Side chain changes in a minibinder against a Chamaesiphon translation initiation factor

The target, a translation initiation factor from an unclassified Chamaesiphon (possibly one domain of it): MYKDKSFHTLKQMNKIAYREFGDEEPDTDETAELPPNQHKLKIEASRKGKGGKTVTIISGFQVSPETLSSLTKALKNQCGSGGAMKDNTIEIQGDHRQKLLEIVTKLGYKAKLSGG

The starting binder, 86 residues in three helices: SPRIMRMLRILRMLLEAIEAVVRDAEGGARAPEIMRLIRDNLELARRGVQKIARRIAREHDFGAIGELDRLERFLEDLERRFAAAQ

Modelled complex:
Amino acid sequence: MYKDKSFHTLKQMNKIAYREFGDEEPDTDETAELPPNQHKLKIEASRKGKGGKTVTIISGFQVSPETLSSLTKALKNQCGSGGAMKDNTIEIQGDHRQKLLEIVTKLGYKAKLSGG
Amino acid sequence: SPRIMRMLRILRMLLEAIEAVVRDAEGGARAPEIMRLIRDNLELARRGVQKIARRIAREHDFGAIGELDRLERFLEDLERRFAAAQ
Repeated sequence: MYKDKSFHTLKQMNKIAYREFGDEEPDTDETAELPPNQHKLKIEASRKGKGGKTVTIISGFQVSPETLSSLTKALKNQCGSGGAMKDNTIEIQGDHRQKLLEIVTKLGYKAKLSGG
Repeated sequence: SPRIMRMLRILRMLLEAIEAVVRDAEGGARAPEIMRLIRDNLELARRGVQKIARRIAREHDFGAIGELDRLERFLEDLERRFAAAQ
């Protein structure tokens, strides 16, 4: 019979998870910063790195310096690379265009690969 | 954020529960009710990933991106295994 422990456990877990994930949230914005989905980020690779090495550049953020700093730290960790922020721009060492596009899009930002 | 941490914990528990049933399906337990339960819960888990990501962005809790990414990779693995078992 297929009604074993695993099946019943998943049915019980479904109730808990549905309470948490089953509702659509209203599109309300309570922050002072531009919402992620109103951004138009550009992601591009450049050979401006030391010795002509590639860096990935994300531009177009409209967030506080504190938010940009926190995001920069997280993106560096996700890419396993060095990086820096300046003037609402984030630079990550190496060519991470696709990974960074995936991450920022998942977070709700609108972004495009430039020159890609 | 205590809320994002709770959401991540629930997502992990859901994925672990799904995996146990996917293992049953891989072993041949593929009655329609079982397969429907897996499918519905994979979709719910996908909604969970999206909802957590939007909350991370809204609360600027970007330190949580790593755990969410790991859980999304787990979900992707289960989606592939389920597709193969159908």

The site has two parts. Binder helices 1 and 2 lie along a target helix carrying F7, L10, M13, A17 and F21, which runs into an acidic loop. The end of binder helix 2 and helix 3 meet a patch around target T67, L71, K106 and L107. Structures here are computed, and outcomes come from predicted interface scores, not affinity measurements. Every changed position is the binder's.

Trial 1 changes M to R at position 7 and M to F at position 13. The score is about the same. Binder R7 forms a salt bridge with target E20 while binder R3 loses its own, probably an even trade. The new phenylalanine rests on target M13, as the methionine did.

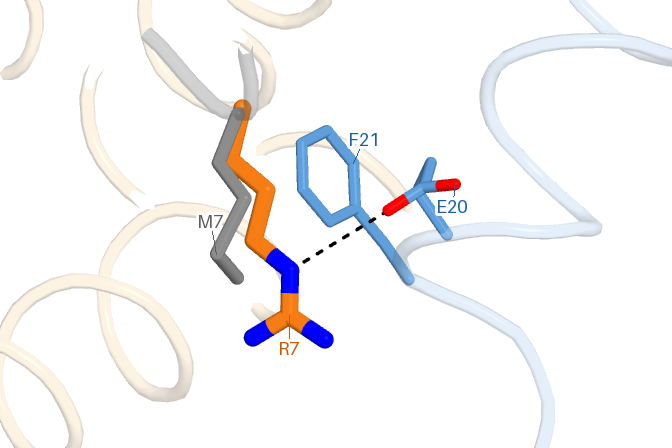
M to R at position 7 near target E20 and F21, with the old side chain gray, the new one orange and target residues blue. The close-ups each come from a single predicted structure, whose polar contacts are dashed; only those that persist from model to model count as bonds in the text.

Trial 2 makes I to Y at position 10, L to M at position 14 and F to Y at position 62. The modelled interface deteriorates sharply. The original residues covered target M13, I16, A17, E20 and F21, plus the L107 patch. The variant cannot be placed reliably, so contacts cannot identify a culprit.

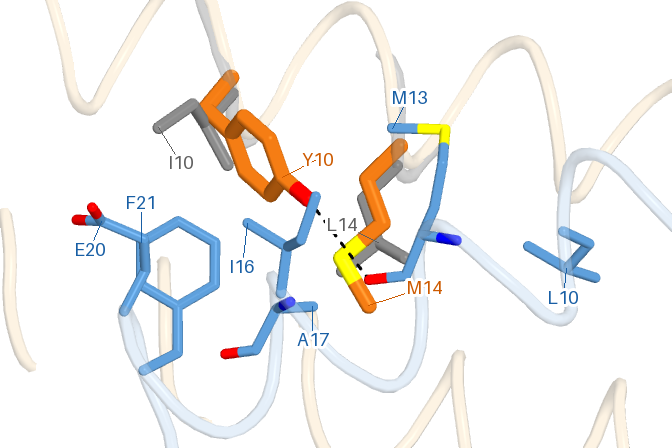
I to Y at position 10 and L to M at position 14, near target M13, A17 and F21.

Trial 3 combines A to L at position 20, D to R at position 24 and D to V at position 69. Predicted affinity holds steady. Binder R24 replaces a like-charge pairing with a salt bridge to target D4, and binder L20 reaches target S6. Losing position 69's bridge to target K106 may offset those gains.

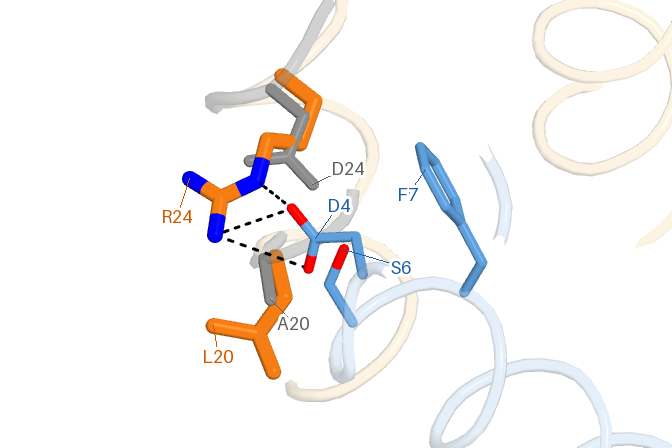
D to R at position 24 and A to L at position 20, near target D4, S6 and F7.

Trial 4 introduces E to R at position 33, L to K at position 37 and I to R at position 52. It is far inferior by the score, with no dependable binding arrangement. Positions 33 and 37 lay against target F7, and position 52 against target F21. Positive charge may suit one of these aromatic contacts poorly.

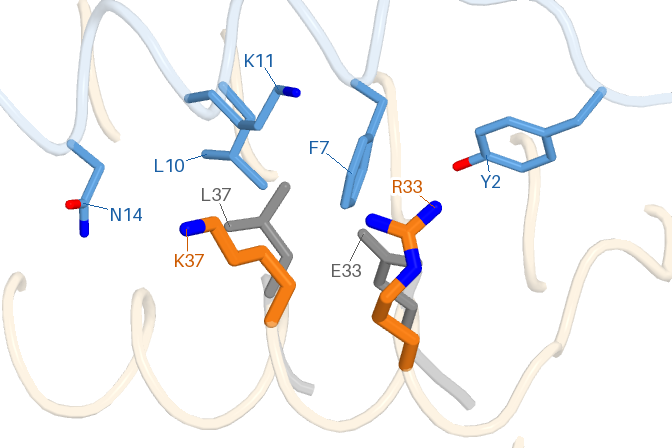
L to K at position 37 and E to R at position 33, near target Y2, F7, L10 and K11.

Trial 5 tries L to P at position 14 and A to T at position 20. The score hardly moves, although proline usually strains a helix. Position 14 keeps target A17 but loses target M13, while the threonine picks up target S6.

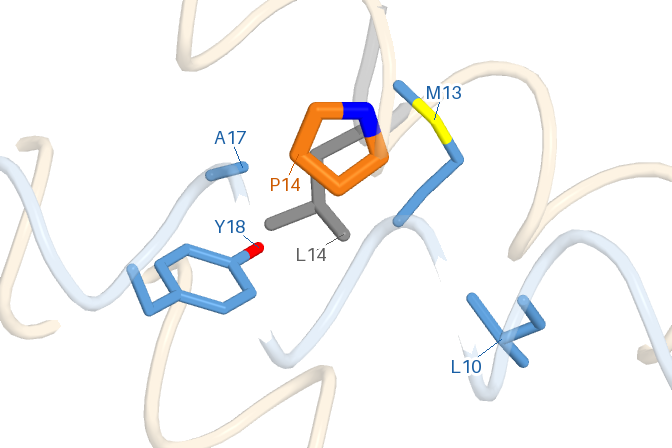
L to P at position 14, near target M13 and A17.

Trial 6 changes M to H at position 7, L to I at position 44 and R to M at position 47. The result is a tie. Histidine hydrogen-bonds to target E20, isoleucine preserves leucine's packing, and methionine touches target G22 without arginine's backbone hydrogen bond.

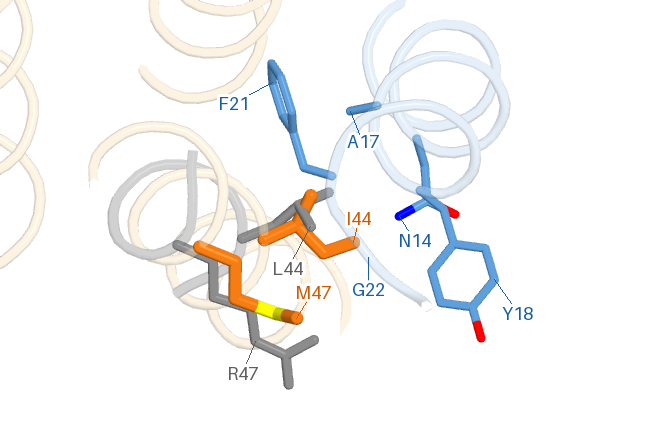
L to I at position 44 and R to M at position 47, near target Y18, F21 and G22.

Trial 7 pairs L to K at position 37 with R to K at position 55. Little difference in affinity is expected. Binder K37 keeps target F7 but releases target L10 and K11, and position 55 loses its bridge to target E25. The lysine at position 37 alone therefore seems unlikely to explain trial 4.

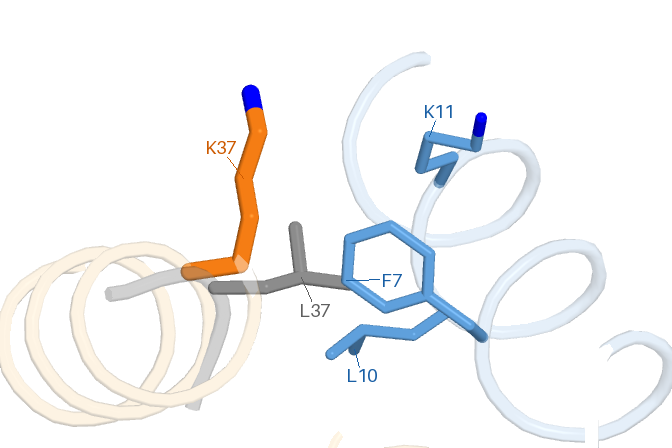
L to K at position 37, near target F7, L10 and K11.

Trial 8 makes L to I at position 11 and A to L at position 20. It scores level with the start. Isoleucine keeps the hydrophobic contact with target F21, and this time the new leucine only grazes target S6.

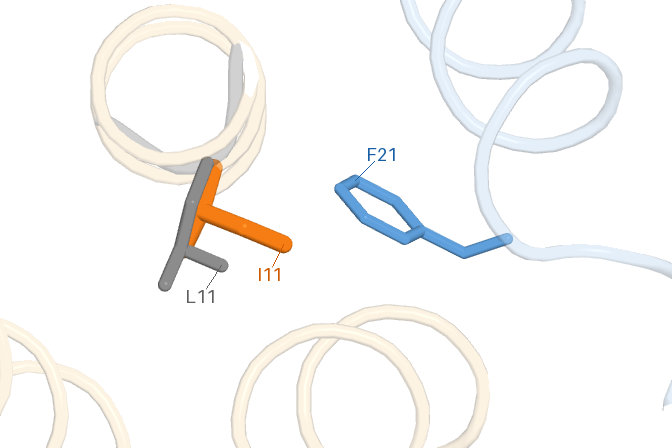
L to I at position 11, near target F21.

Trial 9 brings M to Y at position 7, L to Y at position 44 and A to M at position 57. The score is comparable, so the start remains the best design so far. Position 7 keeps target F21, while position 44 trades it for target G22. The methionine retains target L107 and adds target Y109, with no net benefit for the set.

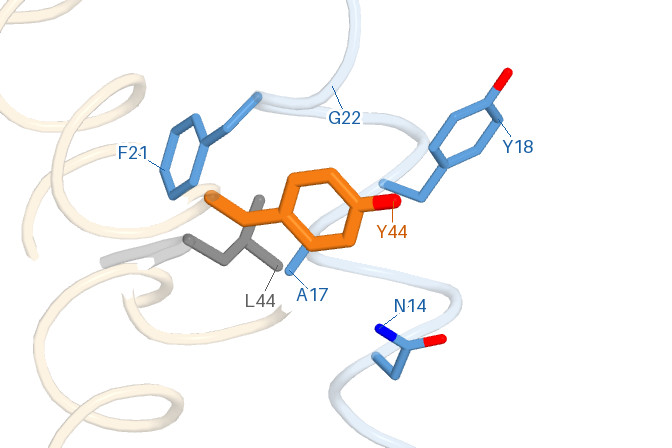
L to Y at position 44, near target A17, Y18, F21 and G22.

Trial 10 combines I to D at position 34, N to S at position 41 and G to V at position 48. The modelled interface improves, and all three changes carry forward. Valine sits against target F21, which glycine hardly reached, and serine keeps the hydrogen bond to target N14. Aspartate retains target F7 but loses target Y2. Filling space beside the F21 ring is a plausible cause, but no change is tested alone.

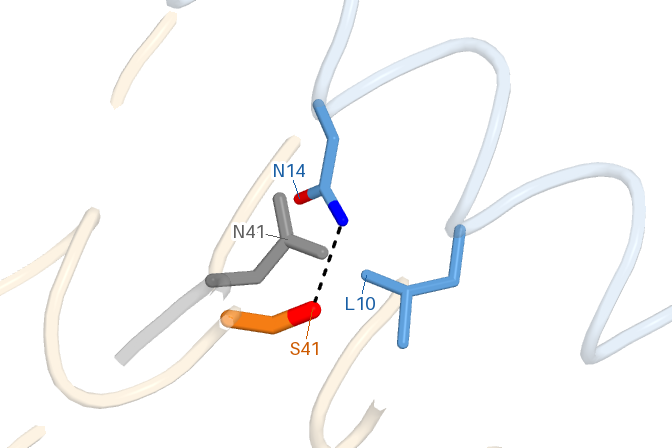
N to S at position 41, near target L10 and N14.

Trial 11 introduces A to Y at position 57, R to T at position 58 and E to Y at position 59. This is expected to reduce affinity relative to trial 10. Position 57 leaves target L107 for target E33 and P36. Binder I56 also loses L107, and binder H60 loses its hydrogen bond to target E33. Positions 58 and 59 make little contact either way, which suggests that the ring at position 57 disturbs its neighbors.

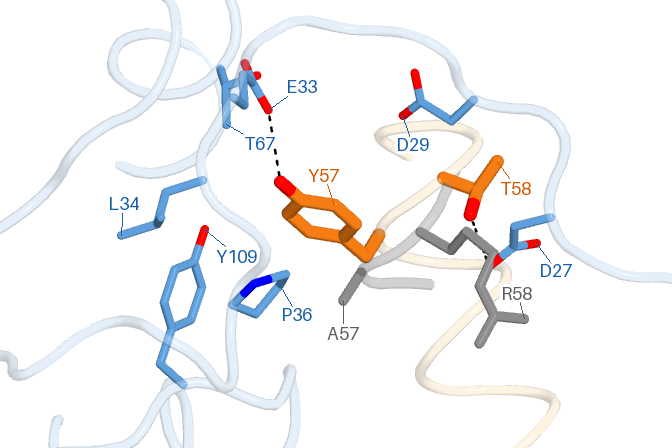
A to Y at position 57 and R to T at position 58, near target D27, E33 and P36.

Trial 12 changes M to Q at position 13, L to H at position 14 and V to A at position 21. It roughly matches the best design so far and is not kept. Both polar residues still touch target M13, and histidine adds a hydrogen bond to target N14. The smaller alanine gives up target S6 and L10.

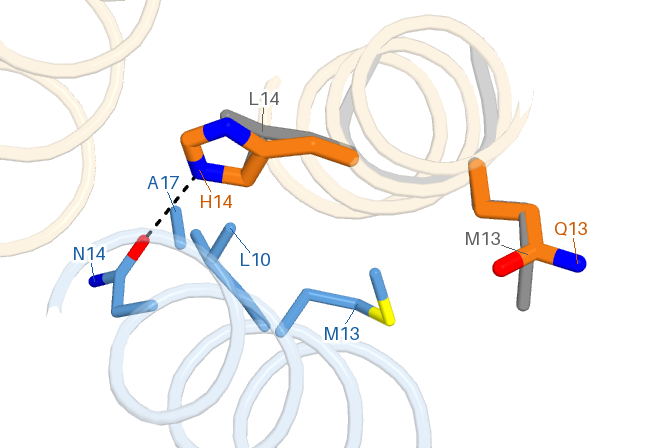
L to H at position 14 and M to Q at position 13, near target M13 and N14.

Trial 13 tries D to M at position 34, S to N at position 41 and A to R at position 57. The variant is inferior by the score. Methionine keeps target F7, and the restored asparagine still bonds to target N14. Arginine, like the earlier tyrosine, leaves target L107 for target P36. That may be the cost, though binder L44 also loses target N14 and A17.

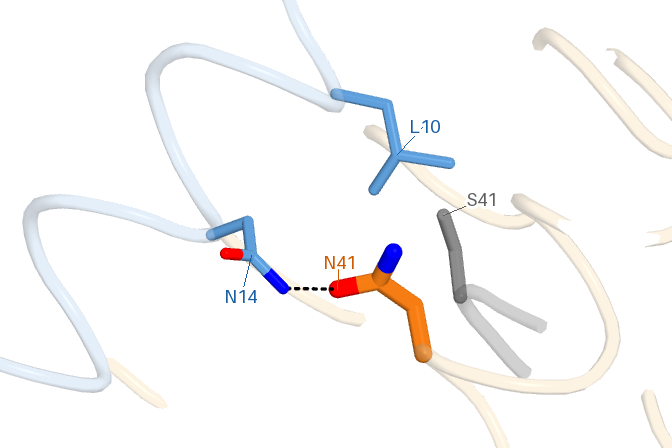
S to N at position 41, near target L10 and N14.

Trial 14 pairs I to L at position 52 with H to Y at position 60. The modelled interface deteriorates. Leucine, branched differently from isoleucine, no longer holds target F21. Tyrosine keeps the hydrogen bond to target E33 but not the one to target T67. Either loss could be responsible.

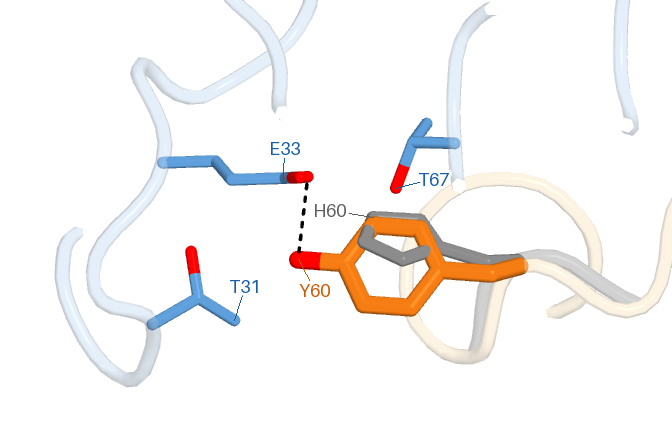
H to Y at position 60, near target T31, E33 and T67.

Trial 15 makes R to K at position 55 and F to I at position 62. Reduced affinity is expected. Position 55 has no stable contact before or after, whereas binder F62 spanned target T67, S70, L71 and L107. Isoleucine holds none of them, the binder shifts, and its helix 2 loses packing against target K106 and L107. The ring probably anchors this end.

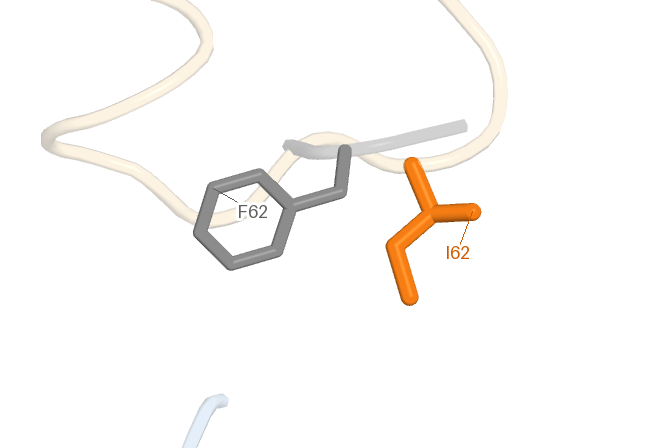
F to I at position 62, with the old binder overlaid on the new pose and no target residue close enough to draw.

Trial 16 changes A to G at position 57 and I to L at position 65. The result is far superior by the score and becomes the best design so far. Glycine only brushes target P36 and L107. Leucine keeps target L107 but drops target Q78 and I103, while binder H60 gains packing against target E33. These contacts do not explain so large a gain. Glycine may ease the turn out of helix 2, or leucine may suit helix 3 better.

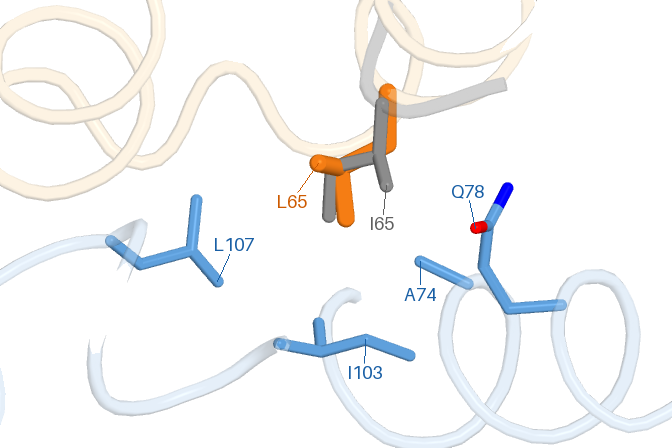
I to L at position 65, near target A74, Q78, I103 and L107.

Trial 17 combines A to Q at position 20 and R to E at position 54. The modelled interface deteriorates. Position 20 skims target S6 and position 54 skims target K106 and L107, both before and after. Binder D24 loses target F7, but the contacts offer no clear cause.

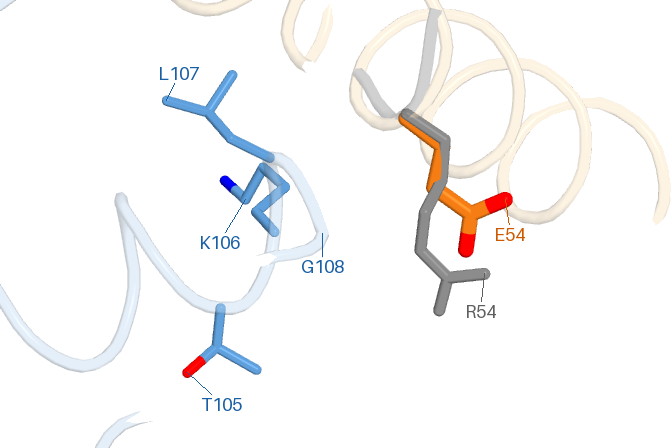
R to E at position 54, near target T105, K106, L107 and G108.

The overall best is the trial 16 design, which carries D34, S41, V48, G57 and L65. It is far superior to the start by the score, and its interface is predicted with confidence.

Final sequence: SPRIMRMLRILRMLLEAIEAVVRDAEGGARAPEDMRLIRDSLELARRVVQKIARRIGREHDFGALGELDRLERFLEDLERRFAAAQ

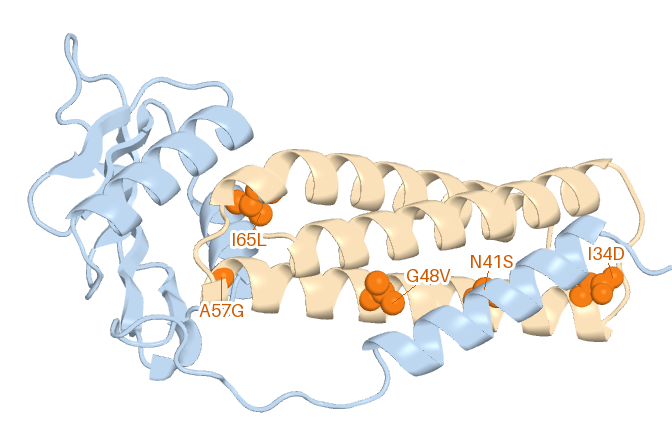
The final complex, with the target pale blue, the binder pale orange and side chains that differ from the start as orange spheres.

The predictions favor a binder that covers both hydrophobic patches. Binder M7, I10 and V48 gather around target F21, and binder V21, L37 and L44 extend the nonpolar packing along that helix. Position 41 supplies a hydrogen bond to target N14. At the target L107 patch, the favored binder set is aromatic F62, aliphatic I56 and L65, tiny G57, and H60 hydrogen-bonded to target T67. The kept changes arrived in groups, so their individual contributions remain uncertain.

Around the edges, binder R3, R6, R55 and R58 pair with target E20, E25 and D27, and binder E72 with target K106, although several salt bridges come and go at little cost. Positions 7 and 13 accept varied side chains. Judging from combined changes, the predictions favor leaving binder I10, I52, R54, H60 and F62 alone, and avoiding tyrosine or arginine at position 57, where they lose contact with target L107.